# Nanobody mutations against bacterial MsrA

The target is the bacterial peptide methionine sulfoxide reductase MsrA.

Target sequence: MEKEAIFAGGCFWCIEAAFVDMEGVLEVTSGYTDHYEAVKVVYDPDKVAYEKLLERFWQQIDPTDPNGQFADVGPQYRTAIFYADDAQKRAAEKSRDELDRSGKFEEPIVTEILPVGEFYPAEDYHQEYYRKNPTHYKLYKAGSGREGYIKKTWGKD

Starting nanobody, numbered sequentially along the chain: QVQLQESGGGLVQAGGSLRLSCAASGTIFGLGTSGWYRQAPGKERELVASINIAGLPWYADSVKGRFTISRDNAKNTVYLQMNSLKPEDTAVYYCAVYIRFGIGGLPPGYYWGQGTQVTVSS

Co-folded model of the target and the binder:
């Protein structure tokens, strides 16, 4: 039985790329919900738990930035988790509370936890951008500051 | 390169309405998030409304319910309908588009208009 998770983490090219390699993730679509750039992740809950999707999401963002993500400033680049049901809401709140209590960040976590609304897929040219335009994607991710932030904060590339 | 030009500013009494237009010299508004910013004397420039590529708007709390942003891609124009104007809305209004991806052969970054004065008298 497939489930859906929706995340806003700034540039949807980067957030899409972060999920496509996870076992149990069946489809990742870049798009828009409300004013946000977002991704919709279709997953098999028997193969990957929602909590694992949350862990992956937190590792991709600066959750303390109220104005955007890295070089991308504006309300469309603010971070949010969109819950489809109470179980997702509680899991998201729990993961945010645990991350906040971890002491990993010196500033408050400002990532919103919001009910899911309508999701509008972006045009096909945006989908799988990391694969279709790998040189430009790599330059963008590095030049935006996201890649360096992830390495500094989480010890990963 | 692509230039943005605002029009429709002016002097209006409190409670009145104005409609600002932002015309582009080339195709840009469907390629990035468009916004209206304002700057009153002695204050920082602030975003008051934006509209993304999908046509979904965002509004600052100070203007919600009074201002409406819209976009006409065929006319290369973004609009700001401003109703129930208050003296606090007095500012120079700027349109801008943020191009993140280098799409459409445009360098990434902000593209700004020159601004249009809106003055709301009490």
């Amino acid at each position: 039985m497939e489930k859906e998770a929706i995340f806003a983490g700034g540039c949807f090219w980067c957030i899409e790329a972060a999920f496509v390699d996870m076992e149990g993730v069946l489809e990742v679509t870049s798009g828009y919900t409300d004013h946000y750039e977002a991704v919709k992740v279709v997953y098999d809950p028997d193969k990957v738990a929602y909590e694992k999707l949350l862990e992956r999401f937190w590792q991709q963002i600066d959750p303390t930035d109220p104005n955007g993500q890295f070089a991308d400033v504006g309300p469309q680049y603010r971070t949010a988790i969109f819950y489809a049901d109470d179980a997702q809401k509680r899991a998201a709140e729990k993961s945010r509370d645990e991350l906040d209590r971890s002491g990993k960040f010196e500033e408050p976590i400002v990532t919103e936890i919001l009910p899911v609304g309508e999701f509008y897929p972006a045009e096909d040219y945006h989908q799988e951008y990391y694969r279709k335009n790998p040189t430009h994607y790599k330059l963008y991710k590095a030049g935006s500051g996201r890649e360096g932030y992830i390495k500094k904060t989480w010890g990963k590339d | 390169q692509v230039q943005l030009q605002e029009s429709g500013g002016g002097l209006v009494q409190a409670g009145g309405s104005l409609r600002l237009s932002c015309a582009a010299s080339g195709t840009i508004f469907g390629l990035g998030t468009s916004g209206w910013y304002r700057q009153a004397p002695g204050k920082e420039r602030e975003l008051v409304a934006s509209i993304n590529i999908a046509g979904l708007p965002w509004y600052a709390d100070s203007v919600k319910g009074r201002f409406t942003i819209s976009r006409d891609n065929a006319k290369n124009t973004v609009y700001l309908q401003m109703n129930s104007l208050k003296p606090e809305d007095t500012a120079v209004y700027y349109c801008a588009v943020y191009i993140r991806f280098g799409i459409g052969g445009l360098p990434p970054g902000y593209y700004w208009g020159q601004g249009t004065q809106v003055t709301v008298s009490s």

All structures and binding outcomes here come from computation, and none has been measured.

## Round 1: L56H

In the nanobody's CDR2, L56 rests against target D34 and Y120. Changing it to histidine is predicted to weaken binding greatly. The mutant cannot be placed on the target with confidence, so its contacts are unknown. A polar ring probably makes a poor substitute for leucine's hydrophobic contact with the tyrosine. The starting design remains the incumbent.

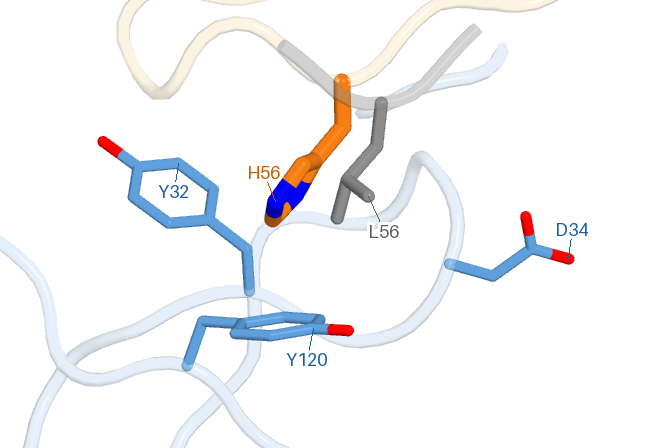
L56H beside target Y32, D34 and Y120, with the old side chain gray, the new one orange and target residues blue. Dashes in these pictures mark polar contacts in a single prediction; the text goes by what most predictions agree on, which may be fewer bonds.

## Round 2: R100L + F101H

Both mutations fall in CDR3. R100 forms a salt bridge with target E37 and lies against C11 and Y140, while F101 only grazes target W13 and H136. Predicted affinity decreases sharply, and the pair is dropped. No reliable pose emerges. Leucine cannot make a salt bridge, which is a plausible cause, but the two effects cannot be separated.

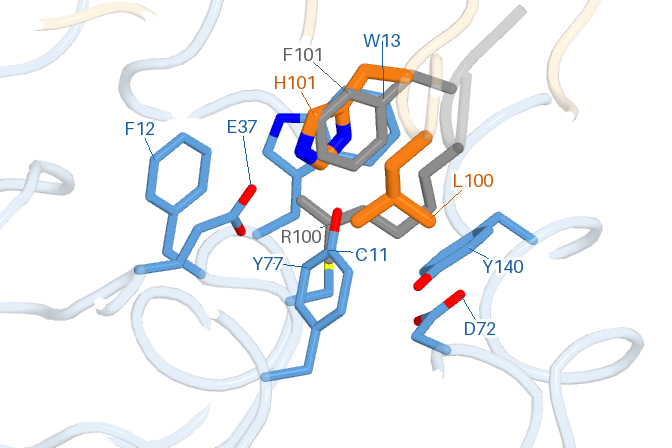
R100L + F101H with target C11, W13, E37, D72 and Y140.

## Round 3: W58Y + R100S

CDR2's W58 sits against target H35 and P75, and R100 again starts from its salt bridge to target E37. Computed binding goes far down, leaving the incumbent in place. The model finds no convincing arrangement for this complex. Tyrosine offers less ring surface than tryptophan, and serine lacks arginine's reach and charge, so either mutation could be responsible.

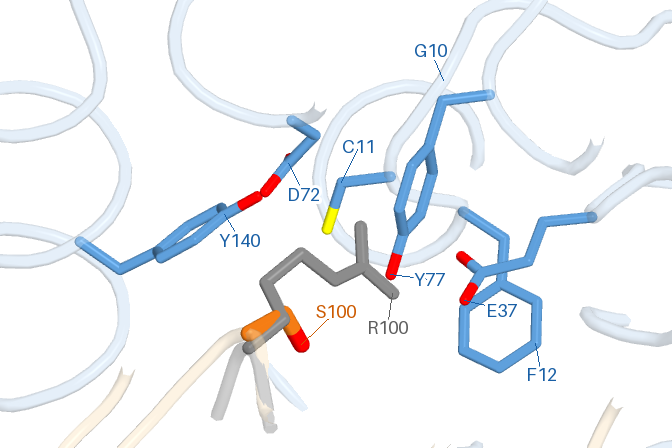
R100S with target C11, E37, D72 and Y140.

## Round 4: I103P

I103 in CDR3 contacts Y125 and H126 on a target helix. Proline here is predicted to strengthen binding, and the mutant becomes the incumbent. P103 retains only the contact with target Y125, so added contacts do not explain the gain. Proline restricts the backbone and may hold this glycine-rich loop in a suitable shape.

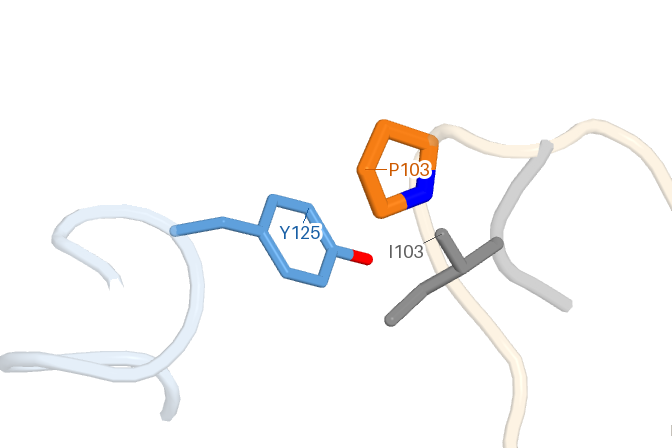
I103P next to target Y125.

## Round 5: Y98E + G102Y

In CDR3, Y98 hydrogen-bonds to target D72 and leans on Y77, while G102 just brushes target Y125. The double mutant is predicted to bind more tightly, so both mutations carry forward.

E98 stays against target Y77 and hydrogen-bonds to it and to Q76, although it also brings a negative charge close to target D72. The nanobody's Y102 now lies against target Y125, and its R100 loses a contact with target W13. The new hydrogen bonds and aromatic contact may together outweigh the repulsion, but this round cannot divide the credit.

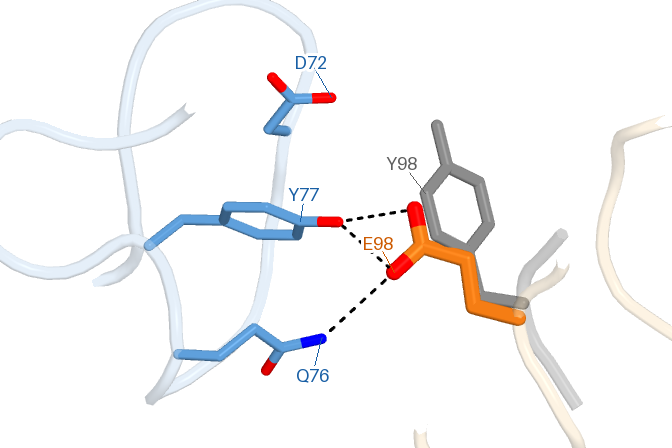
Y98E among target D72, Q76 and Y77.

## Round 6: N52K + I53V

N52 in CDR2 hydrogen-bonds to the backbone of target D34, and neighboring I53 lightly touches target Y32 and E123. The pair is predicted to be very harmful and is not kept. The resulting pose is too uncertain to read. Lysine may be too long to reproduce asparagine's backbone hydrogen bond, though the smaller valine could also contribute.

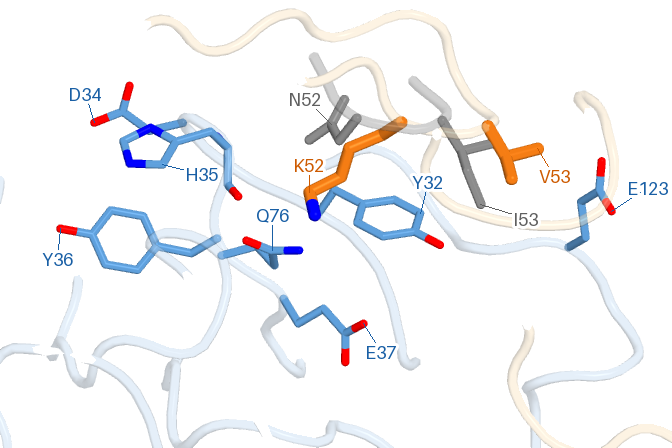
N52K + I53V with target Y32, D34 and E123.

## Round 7: S50A

S50 in CDR2 makes only a glancing contact with target P75. Removing its hydroxyl is predicted to weaken binding severely, and the incumbent stands. A50 has no consistent contact with the target, but so small a change at the interface does not explain the loss. The serine may help support the nanobody's own structure.

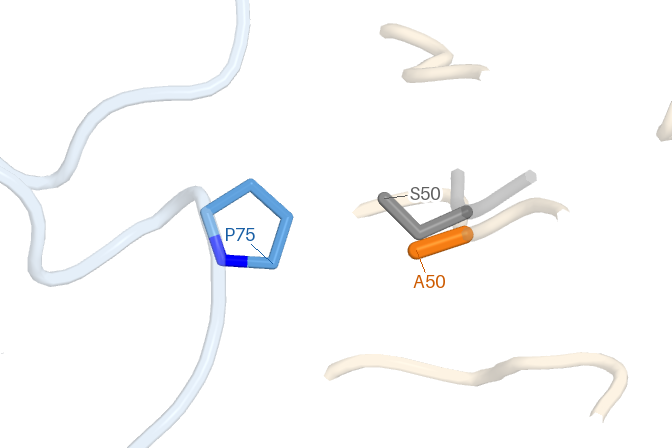
S50A near target P75.

## Round 8: A54W + Y110L

A54 in CDR2 nestles against target Y32 and Y120, and Y110 in CDR3 hydrogen-bonds to the backbone of target V73. With both replaced, computed binding goes down steeply, and neither mutation is retained. There is no trustworthy pose to inspect. Tryptophan may crowd a site that fits alanine, and leucine has no hydroxyl to offer the target backbone.

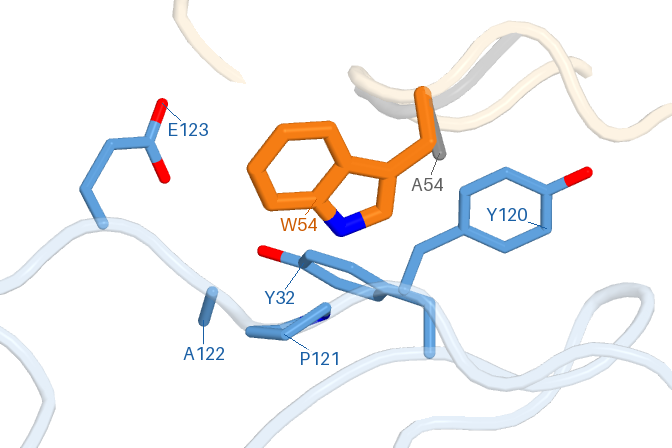
A54W with target Y32, Y120, P121 and E123.

## Round 9: P57I + Y102M

CDR2's P57 skims target D34 and H35, while CDR3's Y102 rests on target Y125. This variant is predicted to bind much more weakly and is set aside.

I57 and M102 keep the same partners as the residues they replace, and the nanobody's R100 regains its contact with target W13. However, N52 loses its hydrogen bond to target D34, and A54 loses its contact with target Y32. Both losses are in CDR2, suggesting that removing the proline disturbs that loop, although Y102M may share the responsibility.

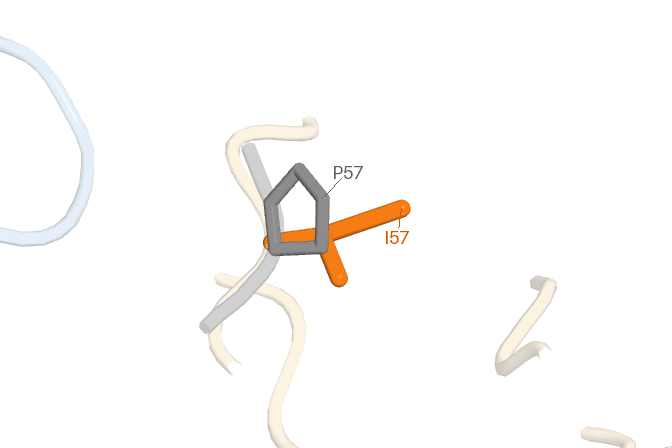
P57I, with no target residue close enough to be drawn.

## Round 10: F101Q

In the incumbent, CDR3's F101 lies against target Y129 and H136. Glutamine is predicted to be harmless but no improvement, so phenylalanine stays. Q101 keeps the contact with target H136 and hydrogen-bonds through its backbone to target Y125, while the nanobody's R100 picks up target W13. These contacts may offset the lost ring, or the ring may simply contribute little.

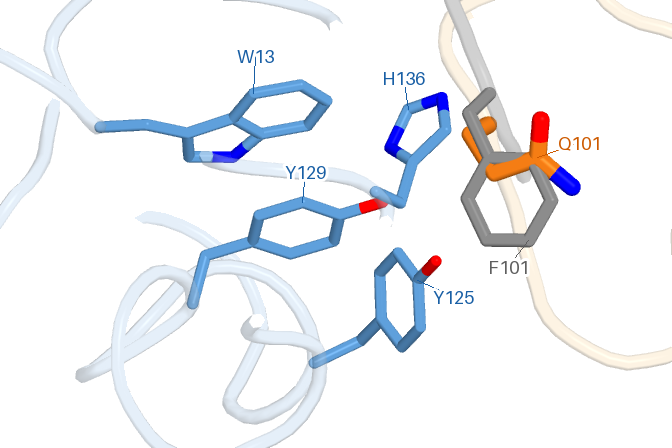
F101Q with target W13, Y125, Y129 and H136.

## Round 11: R100H

R100 now pairs with target E37 and rests against Y77. Predicted affinity decreases with histidine, and the incumbent is unchanged. H100 hydrogen-bonds to target Y77 and contacts Y140, but it forms no salt bridge. Histidine is shorter and usually neutral, so this single mutation suggests that the site prefers a long, positive side chain, in keeping with rounds 2 and 3.

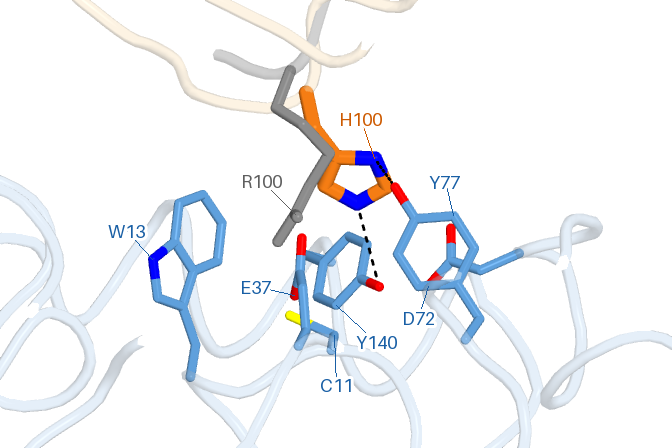
R100H with target E37, D72, Y77 and Y140.

## Round 12: A54P + R100K

A54 sits between target Y32 and Y120, and R100 has its salt bridge to target E37 and its contact with Y77. Together the mutations are predicted to be helpful, giving a new incumbent.

P54 contacts the same two tyrosines and may stiffen CDR2. K100 forms a salt bridge with target D72, lies against W13 and Y140, and hydrogen-bonds to Y140. Its charge might also ease the repulsion between the nanobody's E98 and target D72. Either mutation, or both, could account for the gain.

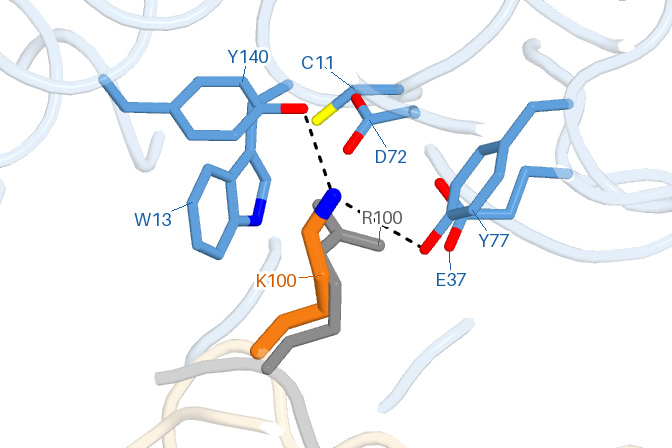
R100K with target W13, E37, D72 and Y140.

## Round 13: L31Y

L31 in CDR1 has no lasting contact with the target. Tyrosine leaves computed binding about the same and is not adopted. Y31 just reaches target Y125, while the nanobody's F101 loses its contact with target W13 and P103 loses its own with target Y125. The larger side chain appears to shift nearby contacts without a net benefit.

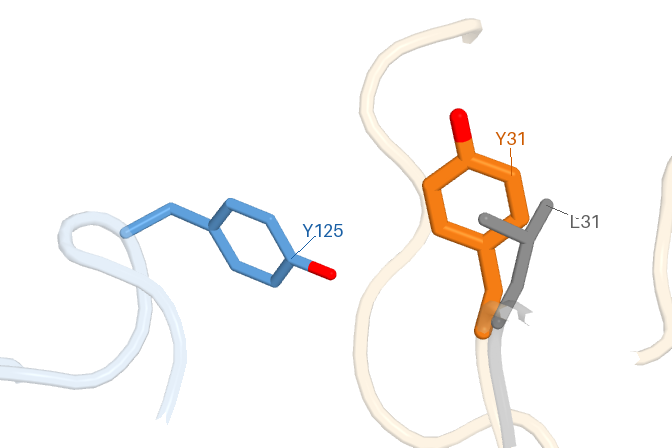
L31Y near target Y125.

## Round 14: F101G

F101 now lies against three target aromatics, W13, Y125 and Y129. Removing the side chain is predicted to have little effect on binding, and the incumbent stays. G101 only grazes those residues and target H136. The nanobody's Y102 gains a backbone hydrogen bond to target Y125, while P103 loses contact with that tyrosine. As in round 10, the loop seems able to adjust without the phenyl ring.

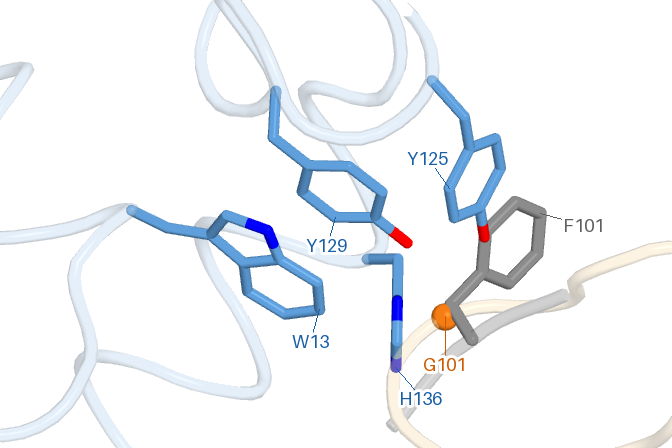
F101G with target W13, Y125, Y129 and H136.

## Round 15: P54K

P54 fits against target Y32 and Y120. The lysine mutant is predicted to bind more weakly, so proline is retained. K54 touches the same two tyrosines, and the contacts alone do not explain the difference. A compact, nonpolar residue probably suits this aromatic patch better than a long, charged one, which would also fit the result with tryptophan in round 8.

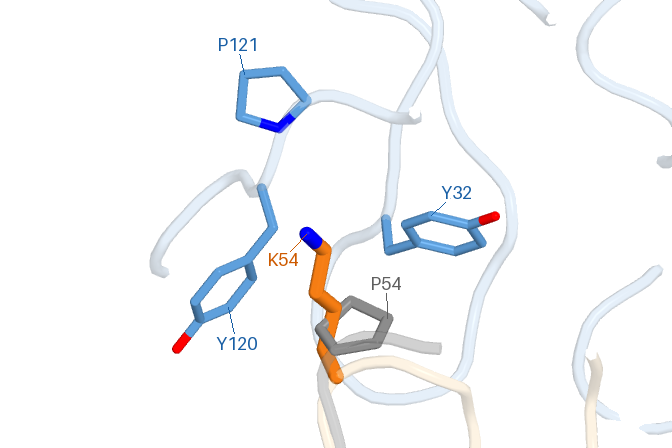
P54K with target Y32, Y120 and P121.

## Round 16: I53P + Y102G

I53 in CDR2 now rests on target Y32, and Y102 in CDR3 on target Y125. Predicted affinity is essentially unchanged, and the pair is not carried forward. P53 preserves the contact with target Y32, whereas G102 makes no stable contact. Both mutations could be neutral, or their effects could cancel.

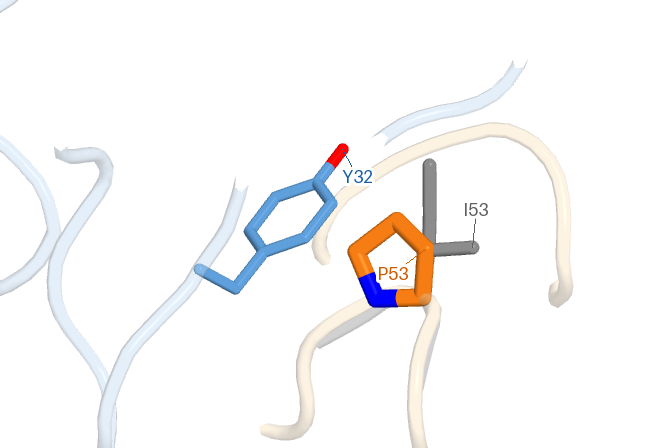
I53P beside target Y32.

## Round 17: I53P

This time I53, which lies against target Y32, is changed alone. Computed binding goes up, and the mutant takes over as the incumbent. P53 keeps that contact, and T33 in the nanobody's CDR1 gains one with target Q76. Adjacent prolines at 53 and 54 may fix CDR2 in a favorable shape. The comparison with round 16 suggests that Y102G canceled this gain, so the tyrosine at 102 probably does useful work.

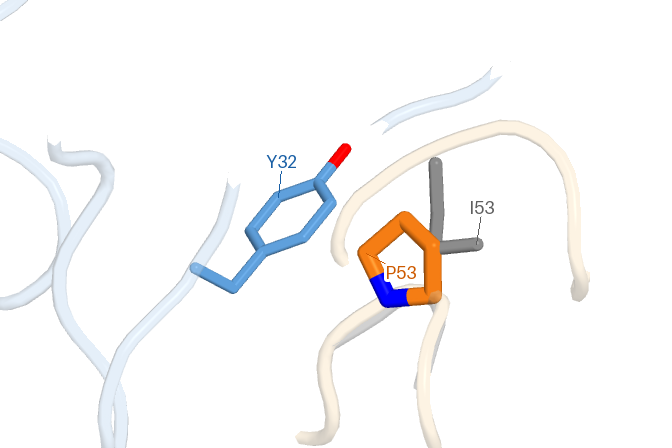
I53P on its own, with target Y32.

## Final design

The best design is the incumbent from round 17, carrying I53P + A54P + Y98E + R100K + G102Y + I103P. It is predicted to bind far more tightly than the starting nanobody, and its interface is modeled with confidence.

Final sequence: QVQLQESGGGLVQAGGSLRLSCAASGTIFGLGTSGWYRQAPGKERELVASINPPGLPWYADSVKGRFTISRDNAKNTVYLQMNSLKPEDTAVYYCAVEIKFYPGGLPPGYYWGQGTQVTVSS

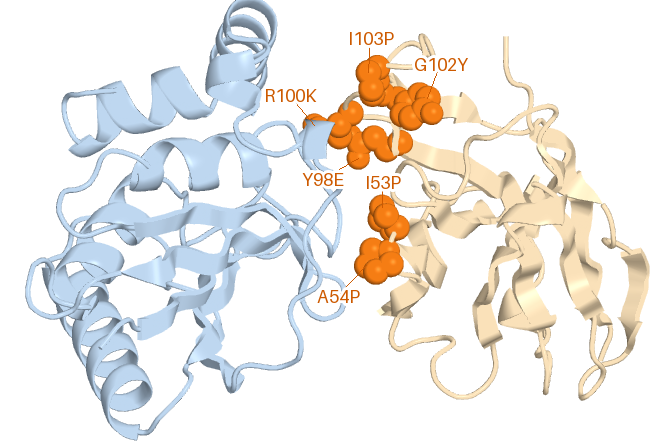
The whole final complex, with the target pale blue, the nanobody pale orange and side chains that differ from the start as orange spheres.

## What the predictions favor against MsrA

In CDR2, the predictions favor compact, rigid residues at 53 and 54, facing target Y32 and Y120, and a hydrophobic leucine at 56 against target D34 and Y120. S50 is worth keeping despite its minimal contact. So are N52, which hydrogen-bonds to the target D34 backbone, P57, and W58 against target H35 and P75, although these three were changed only in pairs. The nanobody's T33 and framework L47 contact target Q76 and P75 but were never varied.

In CDR3, the predictions favor a long, positive side chain at 100, near target E37 and D72, though the final model shows K100 only against target W13, without a salt bridge. Target Y125 is best met by tyrosine at 102 and proline at 103. Glutamate at 98 hydrogen-bonds to target Y77, but it was never tested alone and remains close to the like charge of target D72. Position 101 accepts glutamine or glycine, and tyrosine at 31 adds nothing overall.

The main changes to avoid are histidine at 56, alanine at 50, long or bulky residues at 54 and loss of the positive charge at 100. Replacing Y110, which initially hydrogen-bonds to the target V73 backbone, also calls for caution, on the evidence of one double mutant.